The starting design is a 118-residue nanobody (VHH) set against a HicB family antitoxin of a type II toxin-antitoxin system from a Tissierellia bacterium. All structures and binding effects described here are computed, not measured.

Target sequence: MKNRYIYPAIIKIVDEIYDVSFPDLNNCFTFGENLEDALDSANDVLSLCLYDMEKDDKNIPDASMLQDLNLDEDESVAWINVWMVPVRDKMENRSIKKTVTIPKWINDIGVENNLNFSQILQAAIKEKFDINTRN

Starting nanobody, numbered sequentially rather than by an antibody scheme: QVQLVESGGGLVQAGGSLRLSCAASRSLGAYYVVGWYRQAPGKQRELVADITHSGSTNYADSVKGRFTIARDNAKNTAYLQMNSLKPEDTAVYYCNAQPLFRDGDQLWGQGTQVTVSS

This is the structural model for those sequences.
């Protein structure tokens, strides 16, 4: 499993928005309000596309070379470099939002004592399934 | 600029159904999470449901089993099917879209009123 990838991104400006797509990767696209935003978004989406392909054990295509790209006259190319180690770590540890309903009196106890409801919920789940504490 | 437009709200009797739509003015990035929030008078805006680009869904406890979120990426549209509606579901419903890694770049619709009568 590779830790670094470089792929060409095709950039096109439509109505002052910078559209970004990756010709080598299915459904890997984004946009930005300016070039810097578009390049930052391109890095993020490439990282996520590759993470999903790794997780699903898909064959990751080789990157196209410049001479293999069929650019329209209003398109340009940027070479996006991603480092997958921090991406994998972020995805394995990311938080998921949950909306819960609790009785007002229970909520008021938590608020009055400045409890972190997220940490309480996590601790309760770990205790229920005898999961040892980890940092 | 990119806009989200909600539709499908209205007045409905308890036990009834509504289907909300949220259309984006253009395609969003591949890793946008699209969802619905609601705000009743005097209450804070709360997440109702969201759905990732890959179809993974997340629901508030109060709506599980009654509401279903779906998205049609070809039409840049997300849907919230609301069944078995209760007066407690009365609120303004807001469509939201945000990139998975970039919390500050949220898009919001203007809201659609849902009113559930007894």
């Amino acid at each position: 499993m590779k830790n670094r990838y470089i792929y060409p991104a095709i950039i096109k400006i439509v109505d002052e928005i910078y559209d970004v797509s990756f010709p080598d990767l299915n459904n890997c696209f984004t946009f930005g309000e300016n070039l810097e935003d578009a390049l930052d978004s391109a890095n993020d989406v490439l990282s996520l596309c590759l993470y999903d392909m790794e997780k699903d054990d898909k064959n990751i295509p080789d990157a196209s070379m410049l001479q293999d790209l069929n650019l329209d006259e209003d398109e340009s190319v940027a070479w996006i470099n991603v480092w997958m180690v921090p991406v994998r770590d972020k995805m394995e540890n990311r938080s998921i939002k949950k909306t819960v309903t609790i009785p007002k009196w229970i909520n008021d106890i938590g608020v009055e004592n400045n409890l972190n409801f997220s940490q309480i919920l996590q601790a309760a789940i770990k205790e229920k399934f005898d999961i040892n504490t980890r940092n | 600029q990119v806009q989200l437009v909600e539709s499908g709200g209205g007045l409905v009797q308890a036990g009834g159904s509504l289907r909300l739509s949220c259309a984006a003015s253009r395609s969003l990035g591949a890793y946008y999470v699209v969802g619905w929030y609601r705000q009743a008078p005097g209450k804070q805006r709360e997440l109702v449901a969201d759905i990732t680009h890959s179809g993974s869904t997340n629901y508030a406890d109060s709506v599980k089993g009654r509401f279903t979120i779906a998205r049609d990426n070809a039409k840049n549209t997300a849907y919230l099917q609301m069944n078995s509606l209760k007066p407690e579901d009365t609120a303004v419903y807001y469509c939201n879209a945000q990139p998975l890694f970039r919390d500050g770049d949220q898009l919001w619709g203007q809201g659609t009123q849902v009113t559930v009568s007894s």

CDR1 lies along a target strand, with A30 on target F29 and Y32, joined by framework V2, on target F31. Nanobody R26 forms a salt bridge with target D19, while Y31 reaches target V45, L48, C49 and D52. In CDR3, L100 and F101 cover target L48 and M91, and R102 pairs with target D37. CDR2 and the framework also meet target K97, T99 and V100. This design is the first lead.

Following L28I/G29R/L100K, the target is predicted to be bound worse than by the current lead. In CDR1, I28 only grazes target F31, and R29 gains a salt bridge with target D52. However, the pose shifts and nanobody A30 loses its backbone hydrogen bond and packing with target F29. In CDR3, K100 keeps target M91 but trades L48 for K90. The new ion pair apparently does not repay these losses.

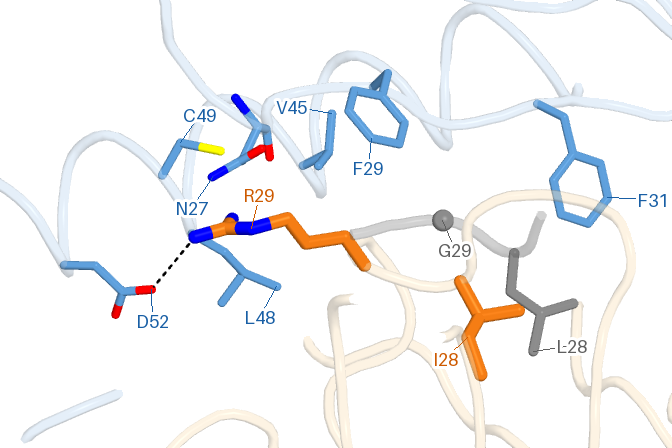
G29R and L28I near target F29, F31 and D52, with old side chains in gray, new ones in orange and target residues in blue. These views use one predicted model apiece and draw its polar contacts as dashes; the text goes by what most predictions agree on, which may be fewer bonds.

For the R26Y/Y31A/N58L/R102D variant, binding to the target probably deteriorates sharply, and no reliable pose emerges. The changes remove the arginines that pair with target D19 and D37, the broadly packed Y31 ring and a CDR2 hydrogen bond to target K97. An aspartate at CDR3 position 102 would also face an acidic helix, where repulsion is plausible.

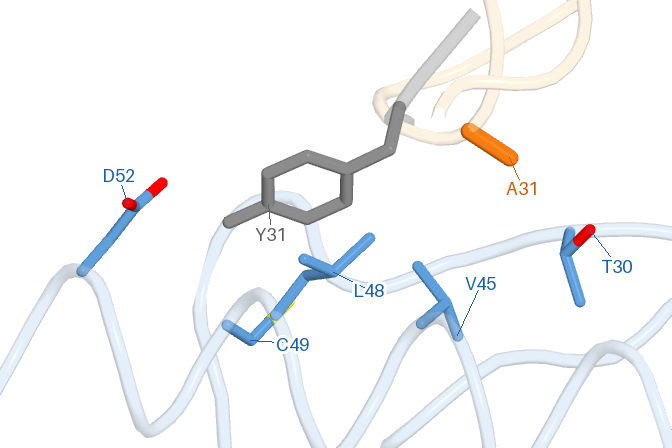
Y31A laid onto the earlier pose, near target V45, L48, C49 and D52.

For the R26N/G29F/A30E/R102S variant, predicted affinity falls far below that of the current lead. The complex cannot be modelled with confidence, so only the old contacts offer clues. The same two salt bridges are forfeited, and CDR1 gains bulk and a negative charge where small residues lay against target F29.

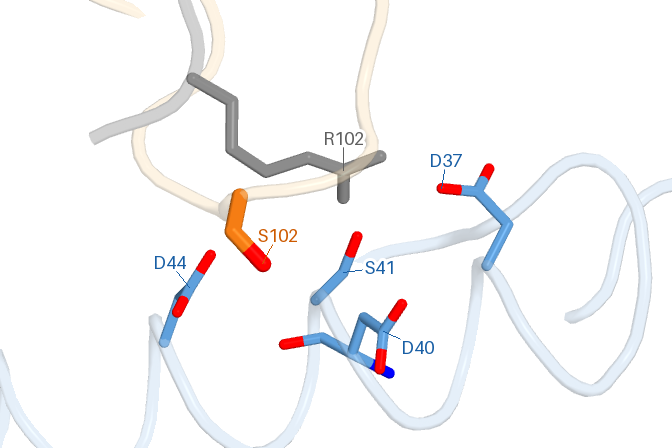
R102S laid onto the earlier pose, near target D37, S41 and D44.

Following R26K/Y31V/L100Y, the target is expected to be bound far worse than by the current lead, again without a dependable pose. Lysine keeps the charge at CDR1 position 26, though with less reach toward target D19. Valine cannot reproduce the hydrogen bonds of nanobody Y31, and Y100 brings a hydroxyl to the nonpolar patch at target L48 and M91. Any of these could contribute.

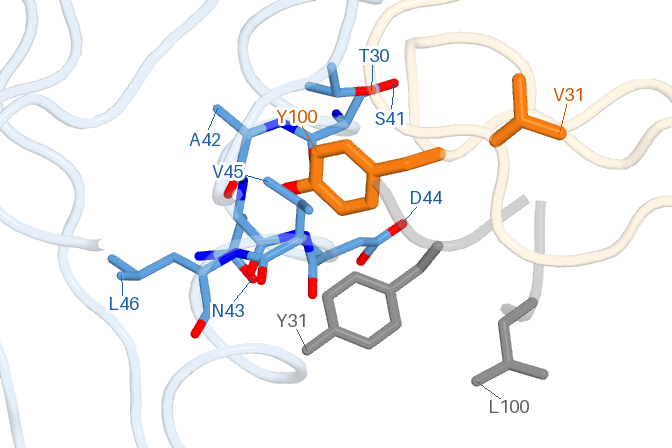
L100Y and Y31V laid onto the earlier pose, near target T30, D44 and V45.

For the S27T/Y31K/F101Y/R102Y variant, binding probably deteriorates severely, and its placement is uncertain. Nanobody S27 had little contact to lose. The other changes put a charge beside target V45 and L48, make the CDR3 ring on target M91 more polar and remove the salt bridge to target D37.

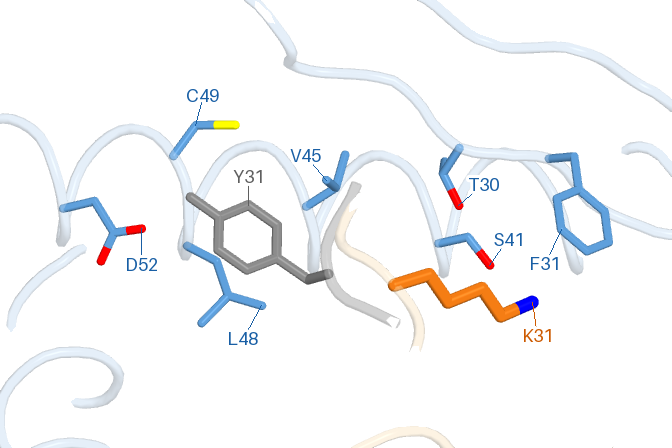
Y31K laid onto the earlier pose, near target V45, L48 and D52.

For the A30P/Y31N/P99F variant, predicted affinity rises relative to the current lead. In CDR1, P30 gives up the backbone hydrogen bond to target F29 but packs against both F29 and V45. N31 abandons the tyrosine's site around target L48 and D52 and hydrogen-bonds to target T30. In CDR3, F99 just brushes target S41, and F101 gains a backbone hydrogen bond to target K90. Several contacts with target K97 and T99 disappear. A compact CDR1 may fit better between strand and helix, although no single change can be credited. This design becomes the lead.

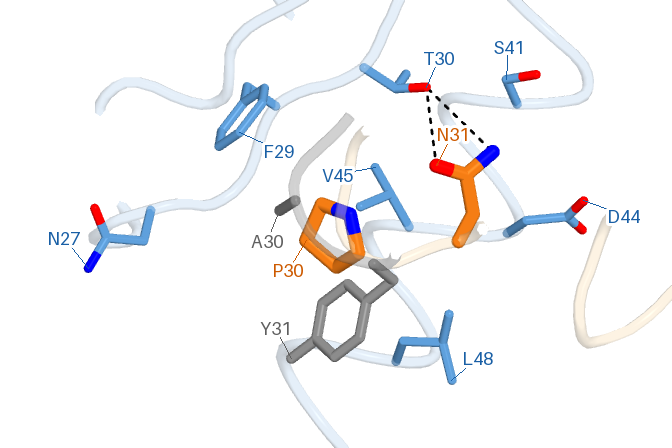
Y31N and A30P near target F29, T30 and V45.

Following L100F/D105K, the target is predicted to be bound far better than by the current lead. CDR3 F100 retains the leucine's packing on target L48 and M91 and adds a backbone hydrogen bond to target D44. K105 replaces an aspartate that had no stable contact, forming a salt bridge with target E33 and packing on D37. Nanobody N31 now also hydrogen-bonds to target S41 and D44, and the V2 backbone to target E33, while F101 leaves target K90 and R102 loses target S41. A larger nonpolar face and one less acid near an acidic surface could both help. Both changes are carried forward.

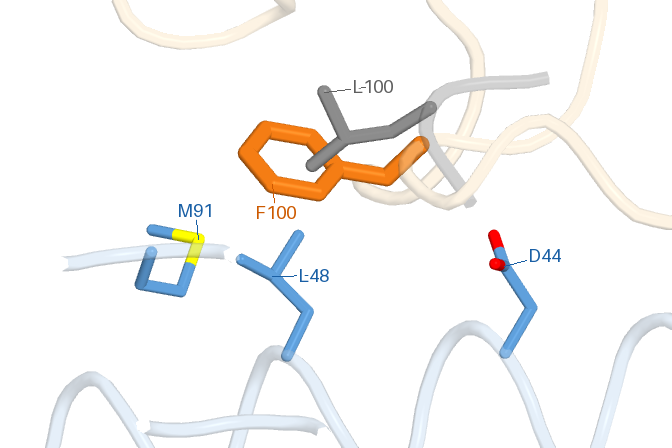
L100F beside target D44, L48 and M91.

For the S27G/P30G/F99H/F101W variant, binding to the target probably deteriorates. G27 makes only glancing contact, as the serine did, but G30 loses the proline's firm packing on target F29 and V45. In CDR3, H99 hydrogen-bonds to target D44 yet no longer covers D40 and S41, and W101 gives up target S47, V87 and M91 while reaching K90. The pose moves, breaking the bonds from nanobody N31 to target S41 and D44. A looser CDR1 and an oversized ring at 101 are possible causes.

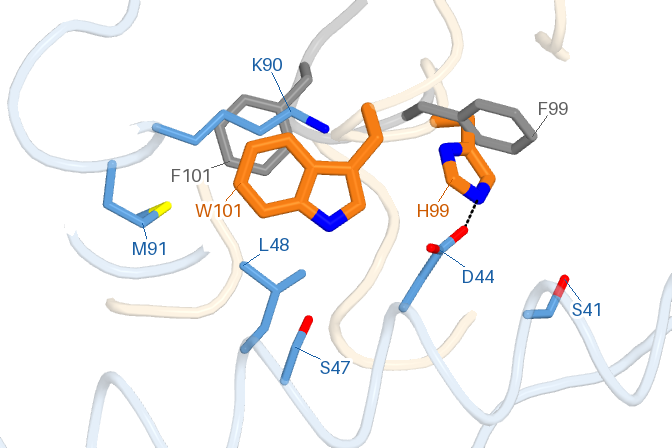
F101W and F99H near target D44, L48, K90 and M91, with the old binder laid onto the new pose.

For the T57A/R102K/D103T/K105H variant, computed affinity rises over that of the current lead. CDR2 position 57 has no lasting contact before or after. In CDR3, R102 had by now disengaged, whereas K102 packs on target D40 and N43 and hydrogen-bonds through its backbone to D44. T103 loses a salt bridge with target K90, and H105 loses one with target E33 while staying on D37. Those ion pairs are evidently dispensable here, and the gain may come from closer seating on the helix. This design takes over as lead.

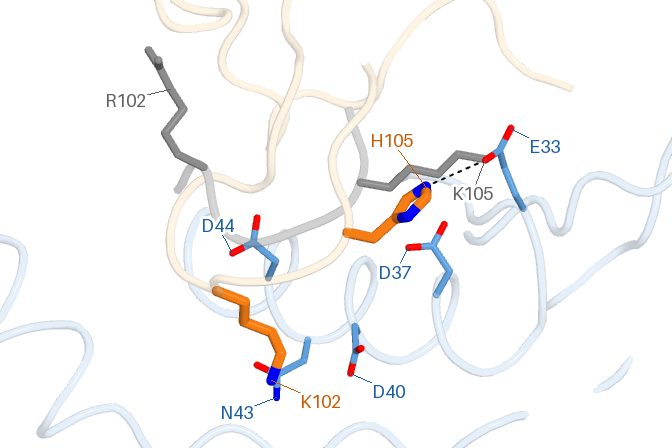
K105H and R102K near target E33, D37, D40, N43 and D44.

Following G29L/Y59W, the target is expected to be bound far worse than by the current lead. CDR1 L29 packs on target F29, T30 and F31, which the glycine scarcely met, while CDR2 W59 loses the backbone hydrogen bond to target K97. Nanobody V2, L28 and H105 lose contacts with target E33, F31 and D37, respectively. The added bulk at 29 may displace its neighbours, but its effect cannot be separated from that of W59.

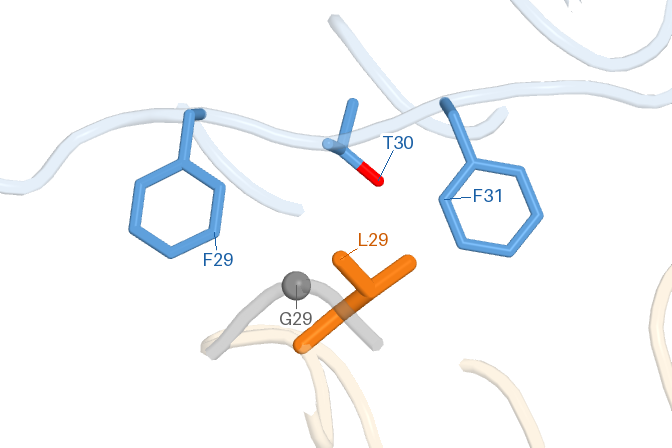
G29L against target F29, T30 and F31.

For the R26S/Y32R variant, binding probably deteriorates greatly. Both original CDR1 residues rest on target F31, and R26 also pairs with target D19. Neither replacement holds a contact, and the pose shifts. The likely cost is the loss of cover over an aromatic ring together with the adjacent salt bridge.

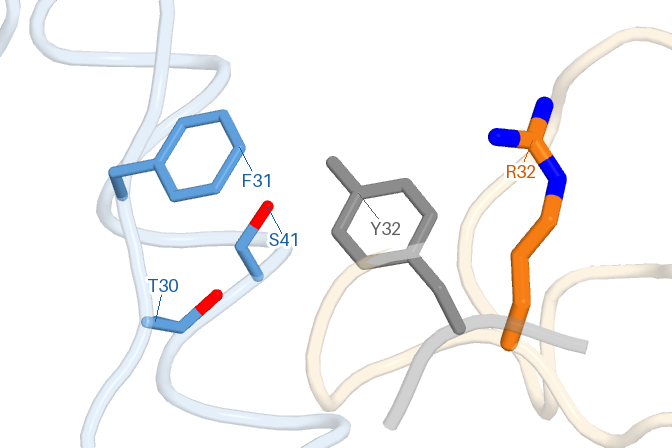
Y32R near target T30, F31 and S41.

For the G29D/N31D/Y32L/H105G variant, predicted affinity falls steeply relative to the current lead, and no trustworthy pose is obtained. Aspartate at CDR1 position 31 lacks the amide donor of asparagine and would sit beside target D44, with nanobody D29 adding further negative charge. The other changes remove rings that pack on target F31 and D37.

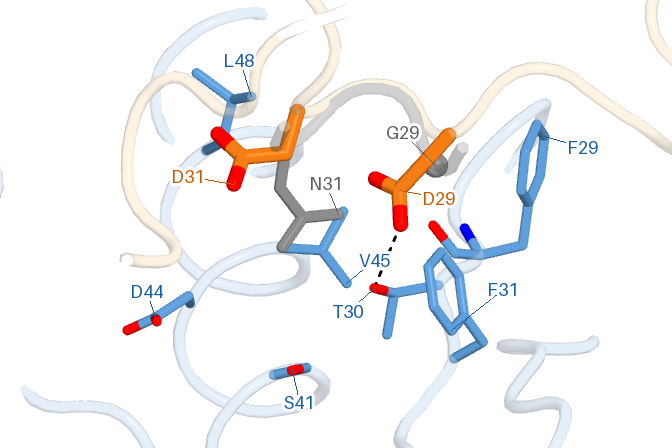
N31D and G29D near target F29, T30, S41 and D44.

Following N31Y/F100N, the target is predicted to be bound far worse than by the current lead. The restored CDR1 tyrosine returns to target V45, L48, C49 and D52, sacrificing the hydrogen bonds to T30, S41 and D44. The pose shifts, CDR3 N100 leaves target L48 and M91 for N132, and nanobody F99 comes off target D40 and S41. The tyrosine's many contacts seem to belong to a less favorable arrangement.

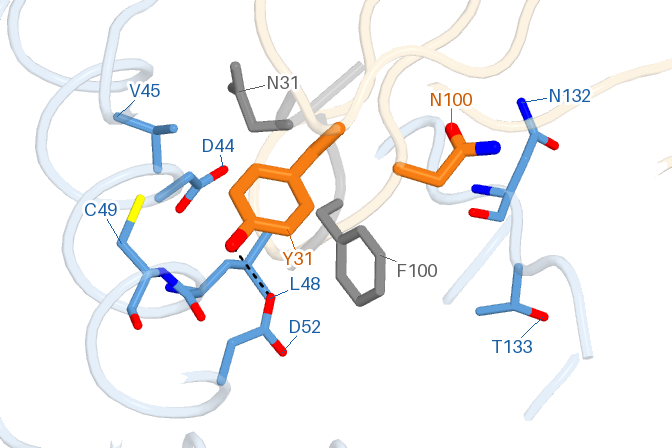
N31Y and F100N near target V45, L48, D52 and N132.

For the N31Y/F100L/K102R variant, which restores three starting residues, binding probably deteriorates sharply. CDR3 R102 forms a salt bridge with target D44, but Y31 again occupies its old site and the pose changes. Nanobody L100, although hydrophobic, also ends up at target N132. The similar result with two different residues at 100 suggests that Y31 drives the shift, though both designs also lack F100.

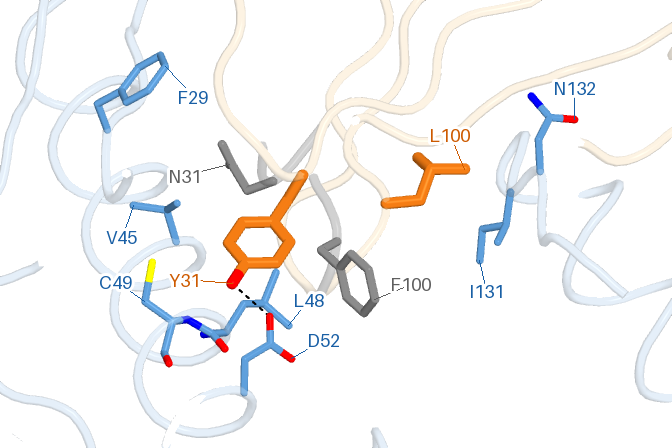
N31Y and F100L near target V45, L48, D52 and N132.

For the L28P/N31S/Y59W variant, predicted affinity falls well below that of the current lead, by a large margin and with no credible pose. Proline would constrain CDR1 where L28 packs on target F31, and serine is probably too short to link target T30, S41 and D44. W59 again replaces the CDR2 residue that bonds to target K97.

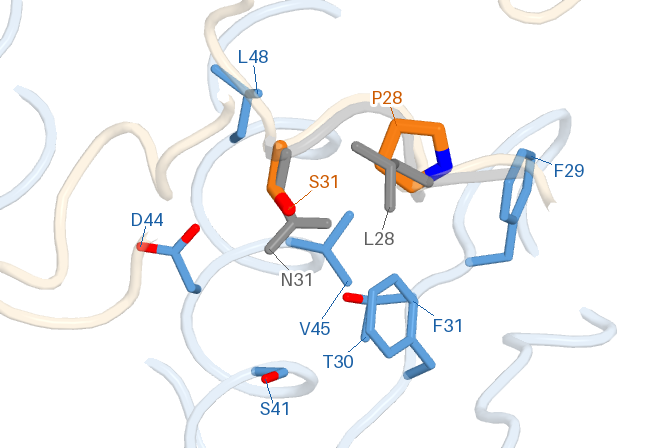
N31S and L28P near target T30, F31, S41 and D44.

The best design overall carries A30P/Y31N/T57A/P99F/L100F/R102K/D103T/D105H. It is predicted to bind far better than the start, with a confidently modelled interface.

Final sequence: QVQLVESGGGLVQAGGSLRLSCAASRSLGPNYVVGWYRQAPGKQRELVADITHSGSANYADSVKGRFTIARDNAKNTAYLQMNSLKPEDTAVYYCNAQFFFKTGHQLWGQGTQVTVSS

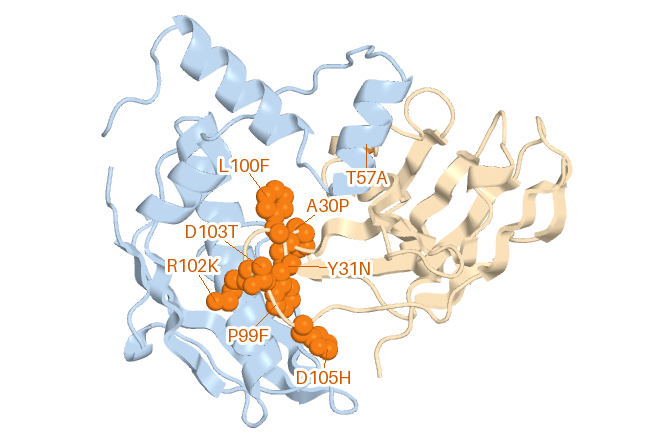
The final complex, with the target in pale blue, the binder in pale orange and side chains that differ from the start as orange spheres.

The predictions favor a binder that grips the target's F29–F31 strand and the neighbouring helix together, although every position was tested only in combination. In CDR1, they favor R26 paired with target D19, L28 and Y32 on target F31, glycine at 29 and proline at 30 against target F29 and V45. Position 31 is best served by asparagine, whose small neutral amide links target T30, S41 and D44. In CDR3, they favor phenylalanines at 99, 100 and 101, spanning target D40 to L48 and reaching V87 and M91, with backbone hydrogen bonds from positions 100 to 102 to target D44. Lysine at 102, histidine at 105 and the retained Y59 complete the interface.

The predictions disfavor designs with bulk at 29, a return to tyrosine at 31, polar residues at 100, tryptophan at 59 or 101, loss of R26, or added acids facing this acidic surface. A new salt bridge is no assurance of better predicted binding, particularly when it comes at the expense of packing and hydrogen bonds along the strand and helix.